Mutating a minibinder against a Streptomyces TetR/AcrR family regulator

The binder covered a largely helical surface of its target, a TetR/AcrR family transcriptional regulator from an unclassified Streptomyces. This patch combined small and nonpolar side chains, a short glycine-containing loop and several charged residues. All structures and changes in binding were computational predictions, and none was checked by experiment.

Target sequence: MPTARESLLDAAHEAVSTRPWTGVRMVELAASAGVSRQTLYNEFGNKDGLGRALVHHRVEGFLRGAAAVAAQAVRGGADPPTGLAVAAGWMLRTIGGEPIVRCALTGCWTGRMPPAARGEPGTPQELADELLRRLVAALAADAARAELLHLACDAGLRLALSYVVVPVPGAEDEACTRIHDVTRALL

Starting binder, 67 residues: MRRPKKEITEENIEAARQWVREAAAAGGGSSSEEEVEEALKDIELFLRLSGYSAEEIREIIEEVLSS

Backbone model:
């Protein structure tokens, strides 16, 4: 069951998917989320606070989601190059509905999204490094494998991020196969 | 370069069932179906990268969902 906070963040995410952030009103979000205006102000303070929370929420969810898919793939029997490619497939399917995450990964913030706060959500490099860290943690059987796996996953992830930034519509399976093959070749 | 096709084992089928169960549990309520659909896409890609044909993948997923 979603909390009031989660419901408000979901409503805000839906709103920025259809109209610019400047056109989103707090009272309309509260109504959409089925919560009182006071609850909204208690959770976030003001529109700037809500915007910052929304950015954090979407970026964290993307990082967590990618790592969770990689971990699940490994539990399902995938080796690390396969697990990375499956997580990349999830990222490619997911990014189309995540305009905020796209802005965070590219550093190209438009006037249609909540303004990025200084130091949040981090630079694209910092986010890519954190994503790599989480993916290696999900894919590595132990620390002894970490050094070589880290190098291979870095290359594979950078290739995956290139497809996030410069999409290949209709060729996503080919992209995932390439990510898999590049990662395996470095092991 | 594609890896050779792996053998379908009971262990691999059970691992995929667990994957679906975990996705269903994570979703809760109506969002459970959405989480399962995403997990099935992940499983499908996993099987494809493991060398299975589209027909074989369909058969495996049917077996996973039948339990």
């Amino acid at each position: 069951m979603p909390t009031a906070r989660e419901s408000l963040l979901d409503a805000a995410h839906e709103a920025v998917s259809t109209r610019p952030w400047t056109g989103v009103r707090m009272v309309e979000l509260a109504a959409s989320a089925g919560v009182s205006r006071q609850t909204l102000y208690n959770e976030f303070g003001n529109k700037d606070g809500l915007g910052r929370a929304l950015v954090h929420h979407r970026v964290e969810g993307f990082l967590r989601g990618a790592a969770a898919v990689a971990a699940q793939a490994v539990r399902g029997g995938a080796d690390p190059p396969t697990g990375l490619a499956v997580a990349a497939g999830w990222m490619l399917r997911t990014i189309g509905g995540e305009p905020i995450v796209r802005c965070a990964l590219t550093g190209c913030w438009t006037g249609r999204m909540p303004p990025a706060a200084r130091g949040e959500p981090g630079t694209p490099q910092e986010l890519a490094d954190e994503l790599l860290r989480r993916l290696v943690a999900a894919l590595a059987a132990d620390a002894a494998r970490a050094e070589l796996l880290h190098l291979a996953c870095d290359a594979g992830l950078r290739l995956a991020l290139s497809y996030v930034v410069v999409p290949v519509p209709g060729a996503e399976d080919e992209a995932c196969t390439r990510i898999h093959d590049v990662t395996r070749a470095l092991l | 370069m594609r890896r050779p096709k792996k053998e379908i084992t009971e262990e691999n089928i059970e691992a995929a069932r667990q994957w679906v169960r975990e996705a269903a549990a994570a979703g809760g309520g109506s969002s459970s179906e959405e989480e399962v659909e995403e997990a099935l896409k992940d499983i499908e890609l996993f099987l494809r990268l493991s060398g299975y044909s589209a027909e074989e993948i369909r058969e495996i997923i049917e077996e996973v969902l039948s339990s």

The binder's second helix made most of the contacts, joined by the first helix and the N-terminal loop. Each round mutated the running best and was compared with it.

1. E62R left predicted binding about the same and was not kept. On the binder's third helix, neither glutamate nor arginine made steady contact with the target. Binder Lys6 gained a hydrogen bond to the backbone of target Gly77, without evident benefit.

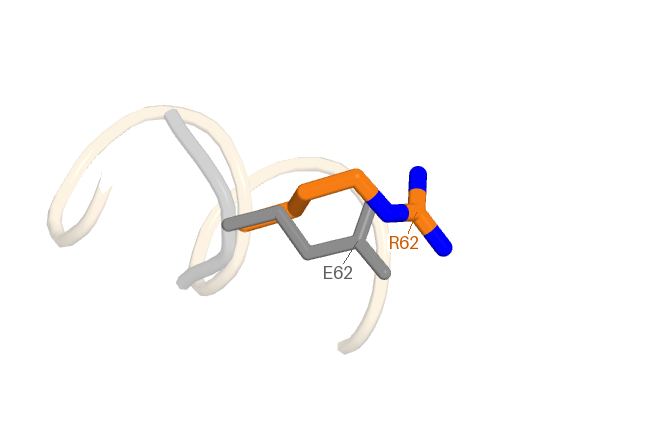
E62R, with no target residue near enough to draw; close-ups show the old side chain in gray, the new in orange and target residues in blue. Dashes in these pictures mark polar contacts in a single prediction; some don't hold up in repeat predictions, and the text doesn't count them.

2. L49Q was a far poorer predicted binder. The second-helix leucine had rested against target Thr82 and His180, and with glutamine the binder could not be placed reliably. A polar amide was probably a poor substitute for that nonpolar contact.

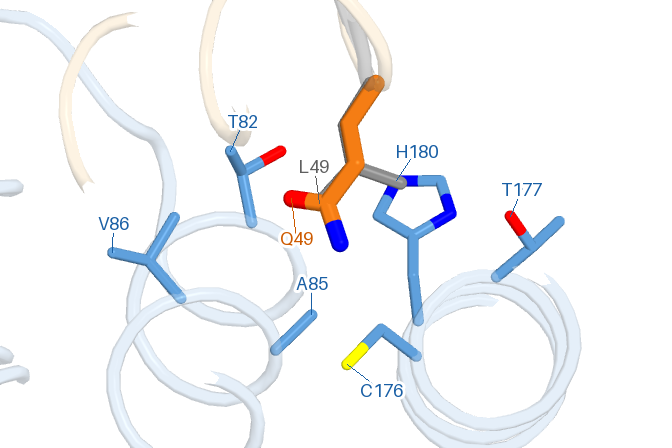
L49Q laid onto the earlier design's pose, near target Thr82, Val86, Cys176 and His180.

3. R3D made little difference in silico and was set aside. In the binder's N-terminal loop, arginine had formed a salt bridge with target Asp79 and touched His180, but lay near the positive Arg184. Aspartate paired with Arg184 and hydrogen-bonded to Thr82, while facing the negative Asp79. One attraction and repulsion seemed to have been traded for another.

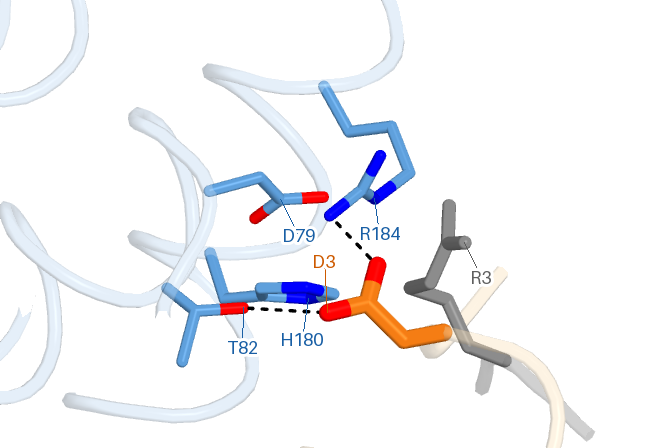
R3D with target Asp79, Thr82, His180 and Arg184.

4. With W19H/L49H, predicted binding was far weaker. Binder Trp19, on the first helix, had lain against target Gln72 and Ala73, and Leu49 against Thr82 and His180. The double mutant had no dependable pose. Both substitutions replaced hydrophobic surface with a more polar ring, and either could have been responsible.

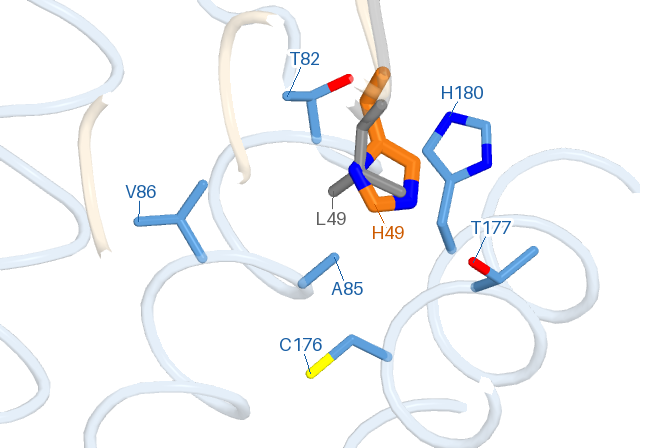
L49H with target Thr82, Val86, Cys176 and His180.

5. D42W underperformed badly in silico. The second-helix aspartate had sat against target Val69 and Val86 while forming a salt bridge with Arg93. Tryptophan yielded no trustworthy arrangement of the complex, perhaps because its large ring could not fit there.

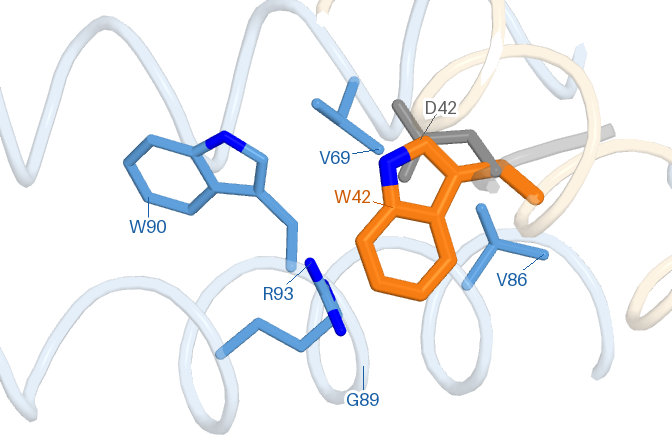
D42W with target Val69, Val86, Trp90 and Arg93.

6. L49Y was expected to be a much weaker binder. Again, replacing the leucine beside target Thr82 and His180 left the pose uncertain. Together with glutamine and histidine, tyrosine suggested that this site suited a compact aliphatic group over polar or aromatic ones.

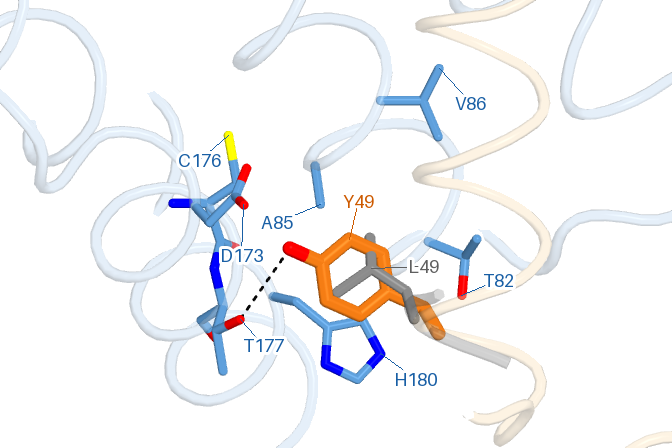
L49Y with target Thr82, Val86, Cys176 and His180.

7. S50E gave stronger predicted binding and became the running best. The second-helix serine had no steady partner, whereas the longer glutamate just reached target Thr82. Binder Phe46 also lost its contact with target Gly76. These small shifts did not clearly explain the gain.

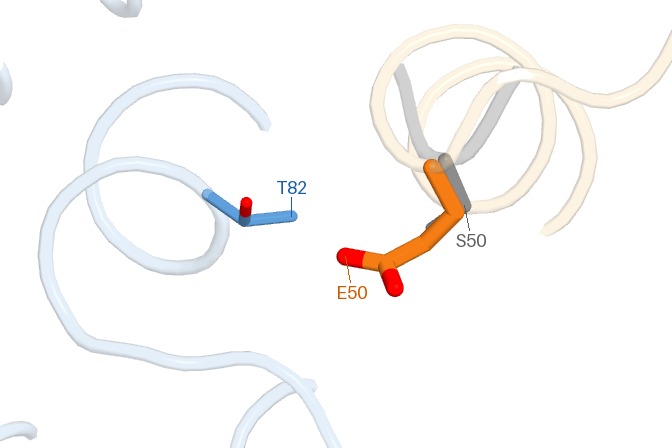
S50E beside target Thr82.

8. E22D/D42H was a much poorer predicted binder. Shortening binder Glu22, on the first helix, removed its salt bridge with target Arg75. At position 42, histidine contacted target Val69, Val86 and Trp90, but replaced the salt bridge to Arg93 with a hydrogen bond. Binder Trp19 also slipped off target Gly76. Crowding at 42 was plausible, though the two mutations' effects could not be separated.

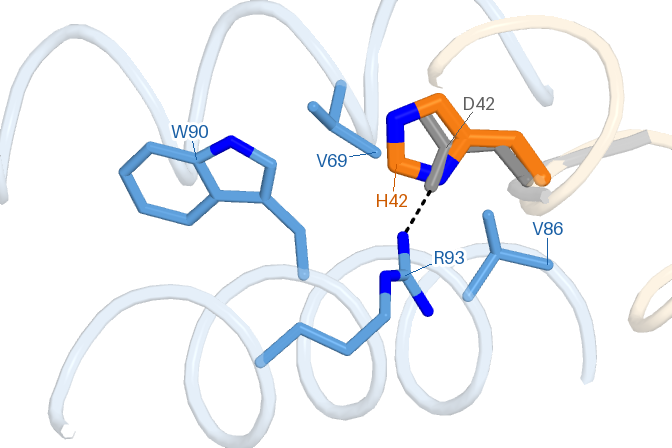
D42H with target Val69, Val86, Trp90 and Arg93.

9. D42V underperformed in silico. Valine nestled against target Val69 and Val86 but could not pair with Arg93. On the binder's first helix, Trp19 lost target Ala73 and Gly76, and Glu22 lost Arg75, although binder Arg3 gained contacts with target His180 and Arg184. The branched side chain may have disturbed how the helices sat.

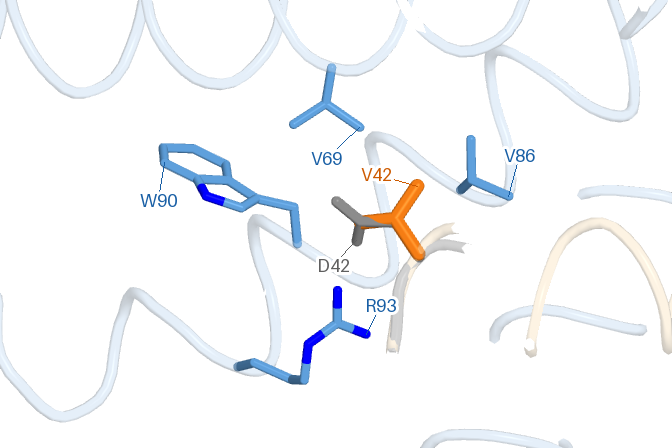
D42V with target Val69, Val86, Trp90 and Arg93.

10. Predicted binding was weaker for F46W/E50A. Binder Phe46, on the second helix, had covered target Gly77, Ala78 and Thr82; tryptophan met Gly76 and Ala78 instead. Alanine at 50 gave up the light touch on Thr82. New contacts elsewhere, including a salt bridge from binder Arg3 to target Asp181, did not compensate, and neither mutation could be blamed alone.

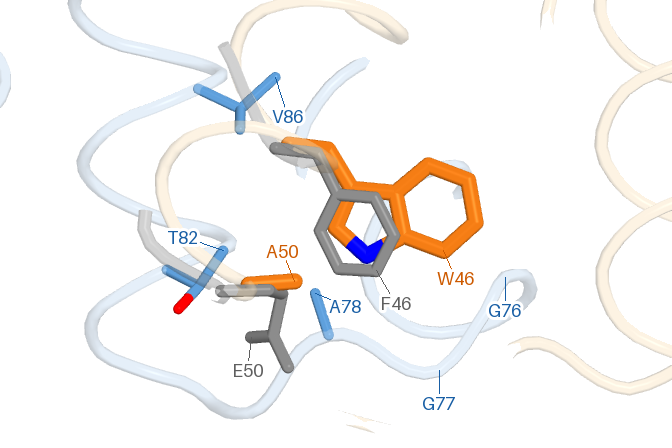
F46W/E50A with target Gly76, Gly77, Ala78, Thr82 and Val86.

11. E50F was expected to be a far weaker binder. Glutamate had only grazed target Thr82, yet phenylalanine left the complex without a reliable pose. A rigid, nonpolar ring may have fitted poorly where a flexible, charged chain was accommodated.

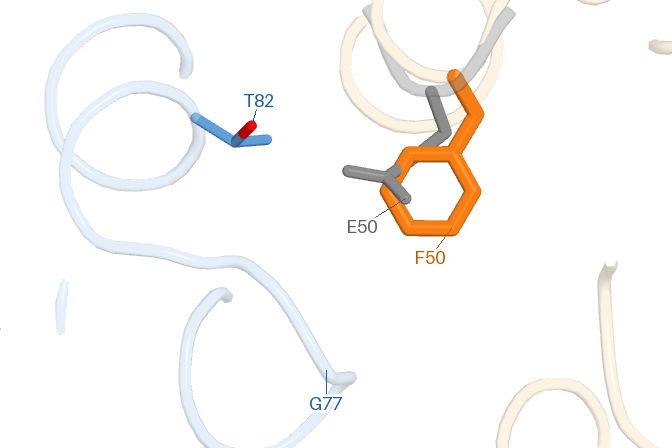
E50F with target Gly77 and Thr82.

12. M1R/F46Q outperformed the running best in silico and replaced it. Binder position 1 had no steady target contact before or after. At 46, phenylalanine's packing on target Gly77, Ala78 and Thr82 gave way to glutamine's on Ala73, Ala78 and Val86, with hydrogen bonds to the backbone of Ala73 and Gly76. An amide can satisfy exposed backbone groups as a phenyl ring cannot. That offered a plausible explanation, but F46Q was never tested alone.

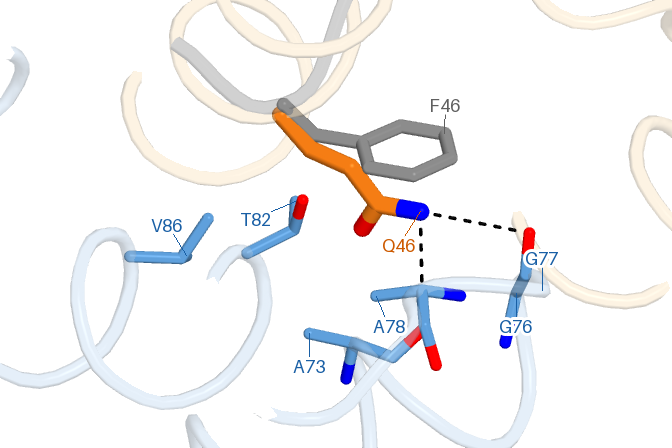
F46Q with target Ala73, Gly76, Gly77, Ala78, Thr82 and Val86.

13. E38N/E50S was a poorer predicted binder. On the binder's second helix, Glu38 lost its salt bridge with target Arg93, leaving asparagine with a backbone hydrogen bond to that residue. Glu50 had brushed target Gly77, Ala78 and Thr82, while serine skimmed only Thr82. Binder Glu22 also lost its pairing with target Arg75. Since this reversed S50E, the loss could not be assigned to position 38 alone.

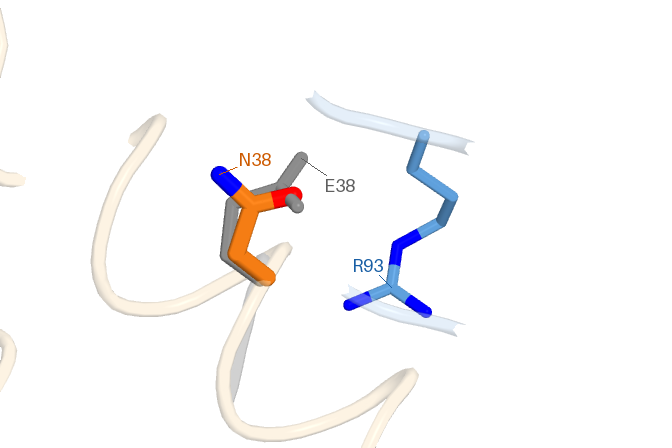
E38N beside target Arg93.

14. With A16F, predicted binding was stronger, and the mutation joined the running best. The first-helix alanine had made no steady contact, while phenylalanine lay against target Gly76. Glycine has no side chain, so it probably left an open stretch of backbone for the ring to cover.

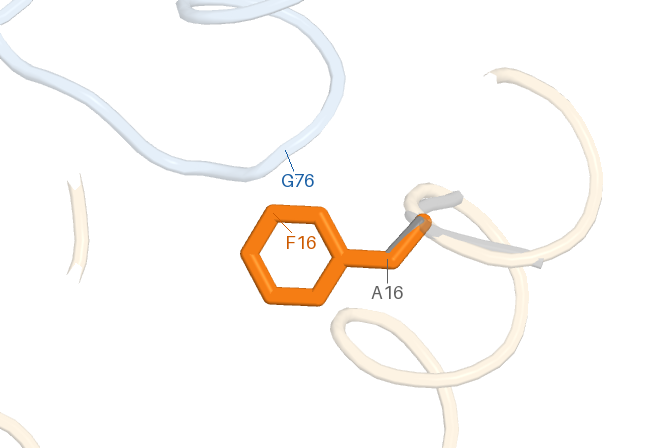
A16F beside target Gly76.

15. D42A performed about the same in silico and was not adopted. Aspartate's packing on target Val69 and Val86 and its salt bridge with Arg93 dwindled to faint contacts. Binder Lys41 was no longer close to the like-charged Arg93, and binder Asn12 gained a hydrogen bond to the target's Gly76 backbone. The salt bridge thus appeared dispensable, suggesting that size and shape explained the earlier losses at 42 better than charge did.

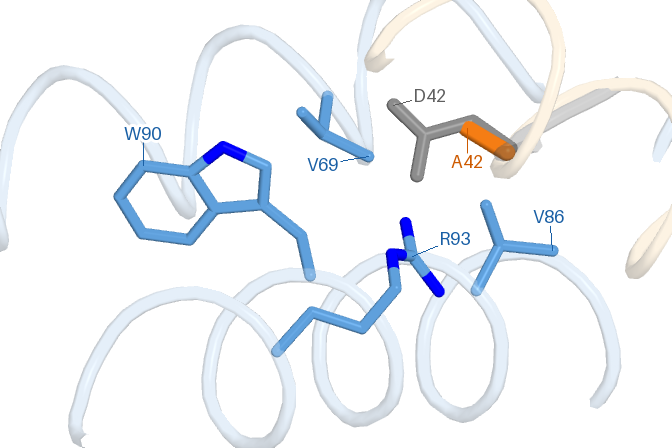
D42A with target Val69, Val86, Trp90 and Arg93.

16. Q46V was expected to be a weaker binder. Valine kept the packing on target Ala73 and Val86, but lost Ala78 and the hydrogen bond to the Gly76 backbone. New hydrogen bonds from binder Asn12 to Gly76 and from binder Glu50 to Thr82 did not make up for it, and Glu50 now lay near the target's negative Asp79. This supported a role for glutamine's reach and polar tip.

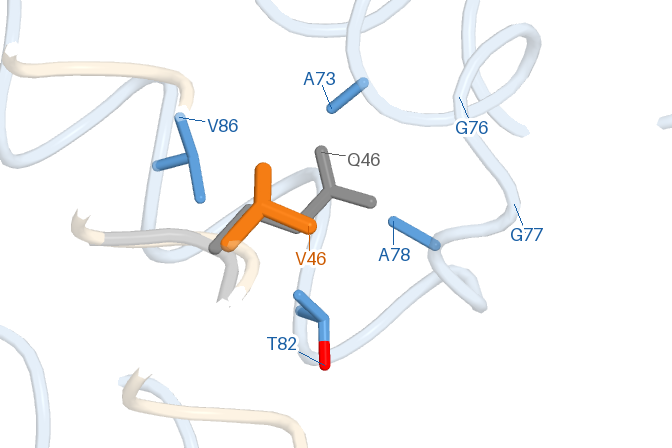
Q46V with target Ala73, Gly76, Gly77, Ala78, Thr82 and Val86.

The best design overall came from round 14 and carried M1R/A16F/F46Q/S50E. It was a far better predicted binder than the start, with a confidently modelled interface.

Final binder: RRRPKKEITEENIEAFRQWVREAAAAGGGSSSEEEVEEALKDIELQLRLEGYSAEEIREIIEEVLSS

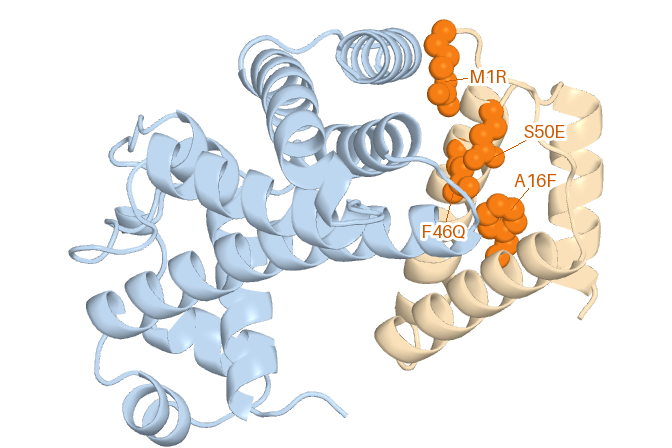
The final complex, with the target in pale blue, the binder in pale orange and side chains that differ from the start as orange spheres.

For this target, the predictions favored a second helix with leucine at 49 against target Thr82 and His180, glutamine at 46 reaching the Gly76 backbone, and flexible glutamate at 50. Position 42 suited a small residue, aspartate or alanine, beside target Val69 and Val86. On the first helix, phenylalanine at 16 was favored over alanine for covering target Gly76.

The modelled interface also held binder Trp19 and Glu22 against target Gln72, Glu38 against Arg93, Leu45 against Val86 and Cys176, and Arg48 against Asp173, although none of these was mutated alone. Reversing the charge at binder position 3 or 62 offered little. The predictions argued against polar or aromatic replacements at 49, bulky or branched residues at 42, valine at 46 and phenylalanine at 50.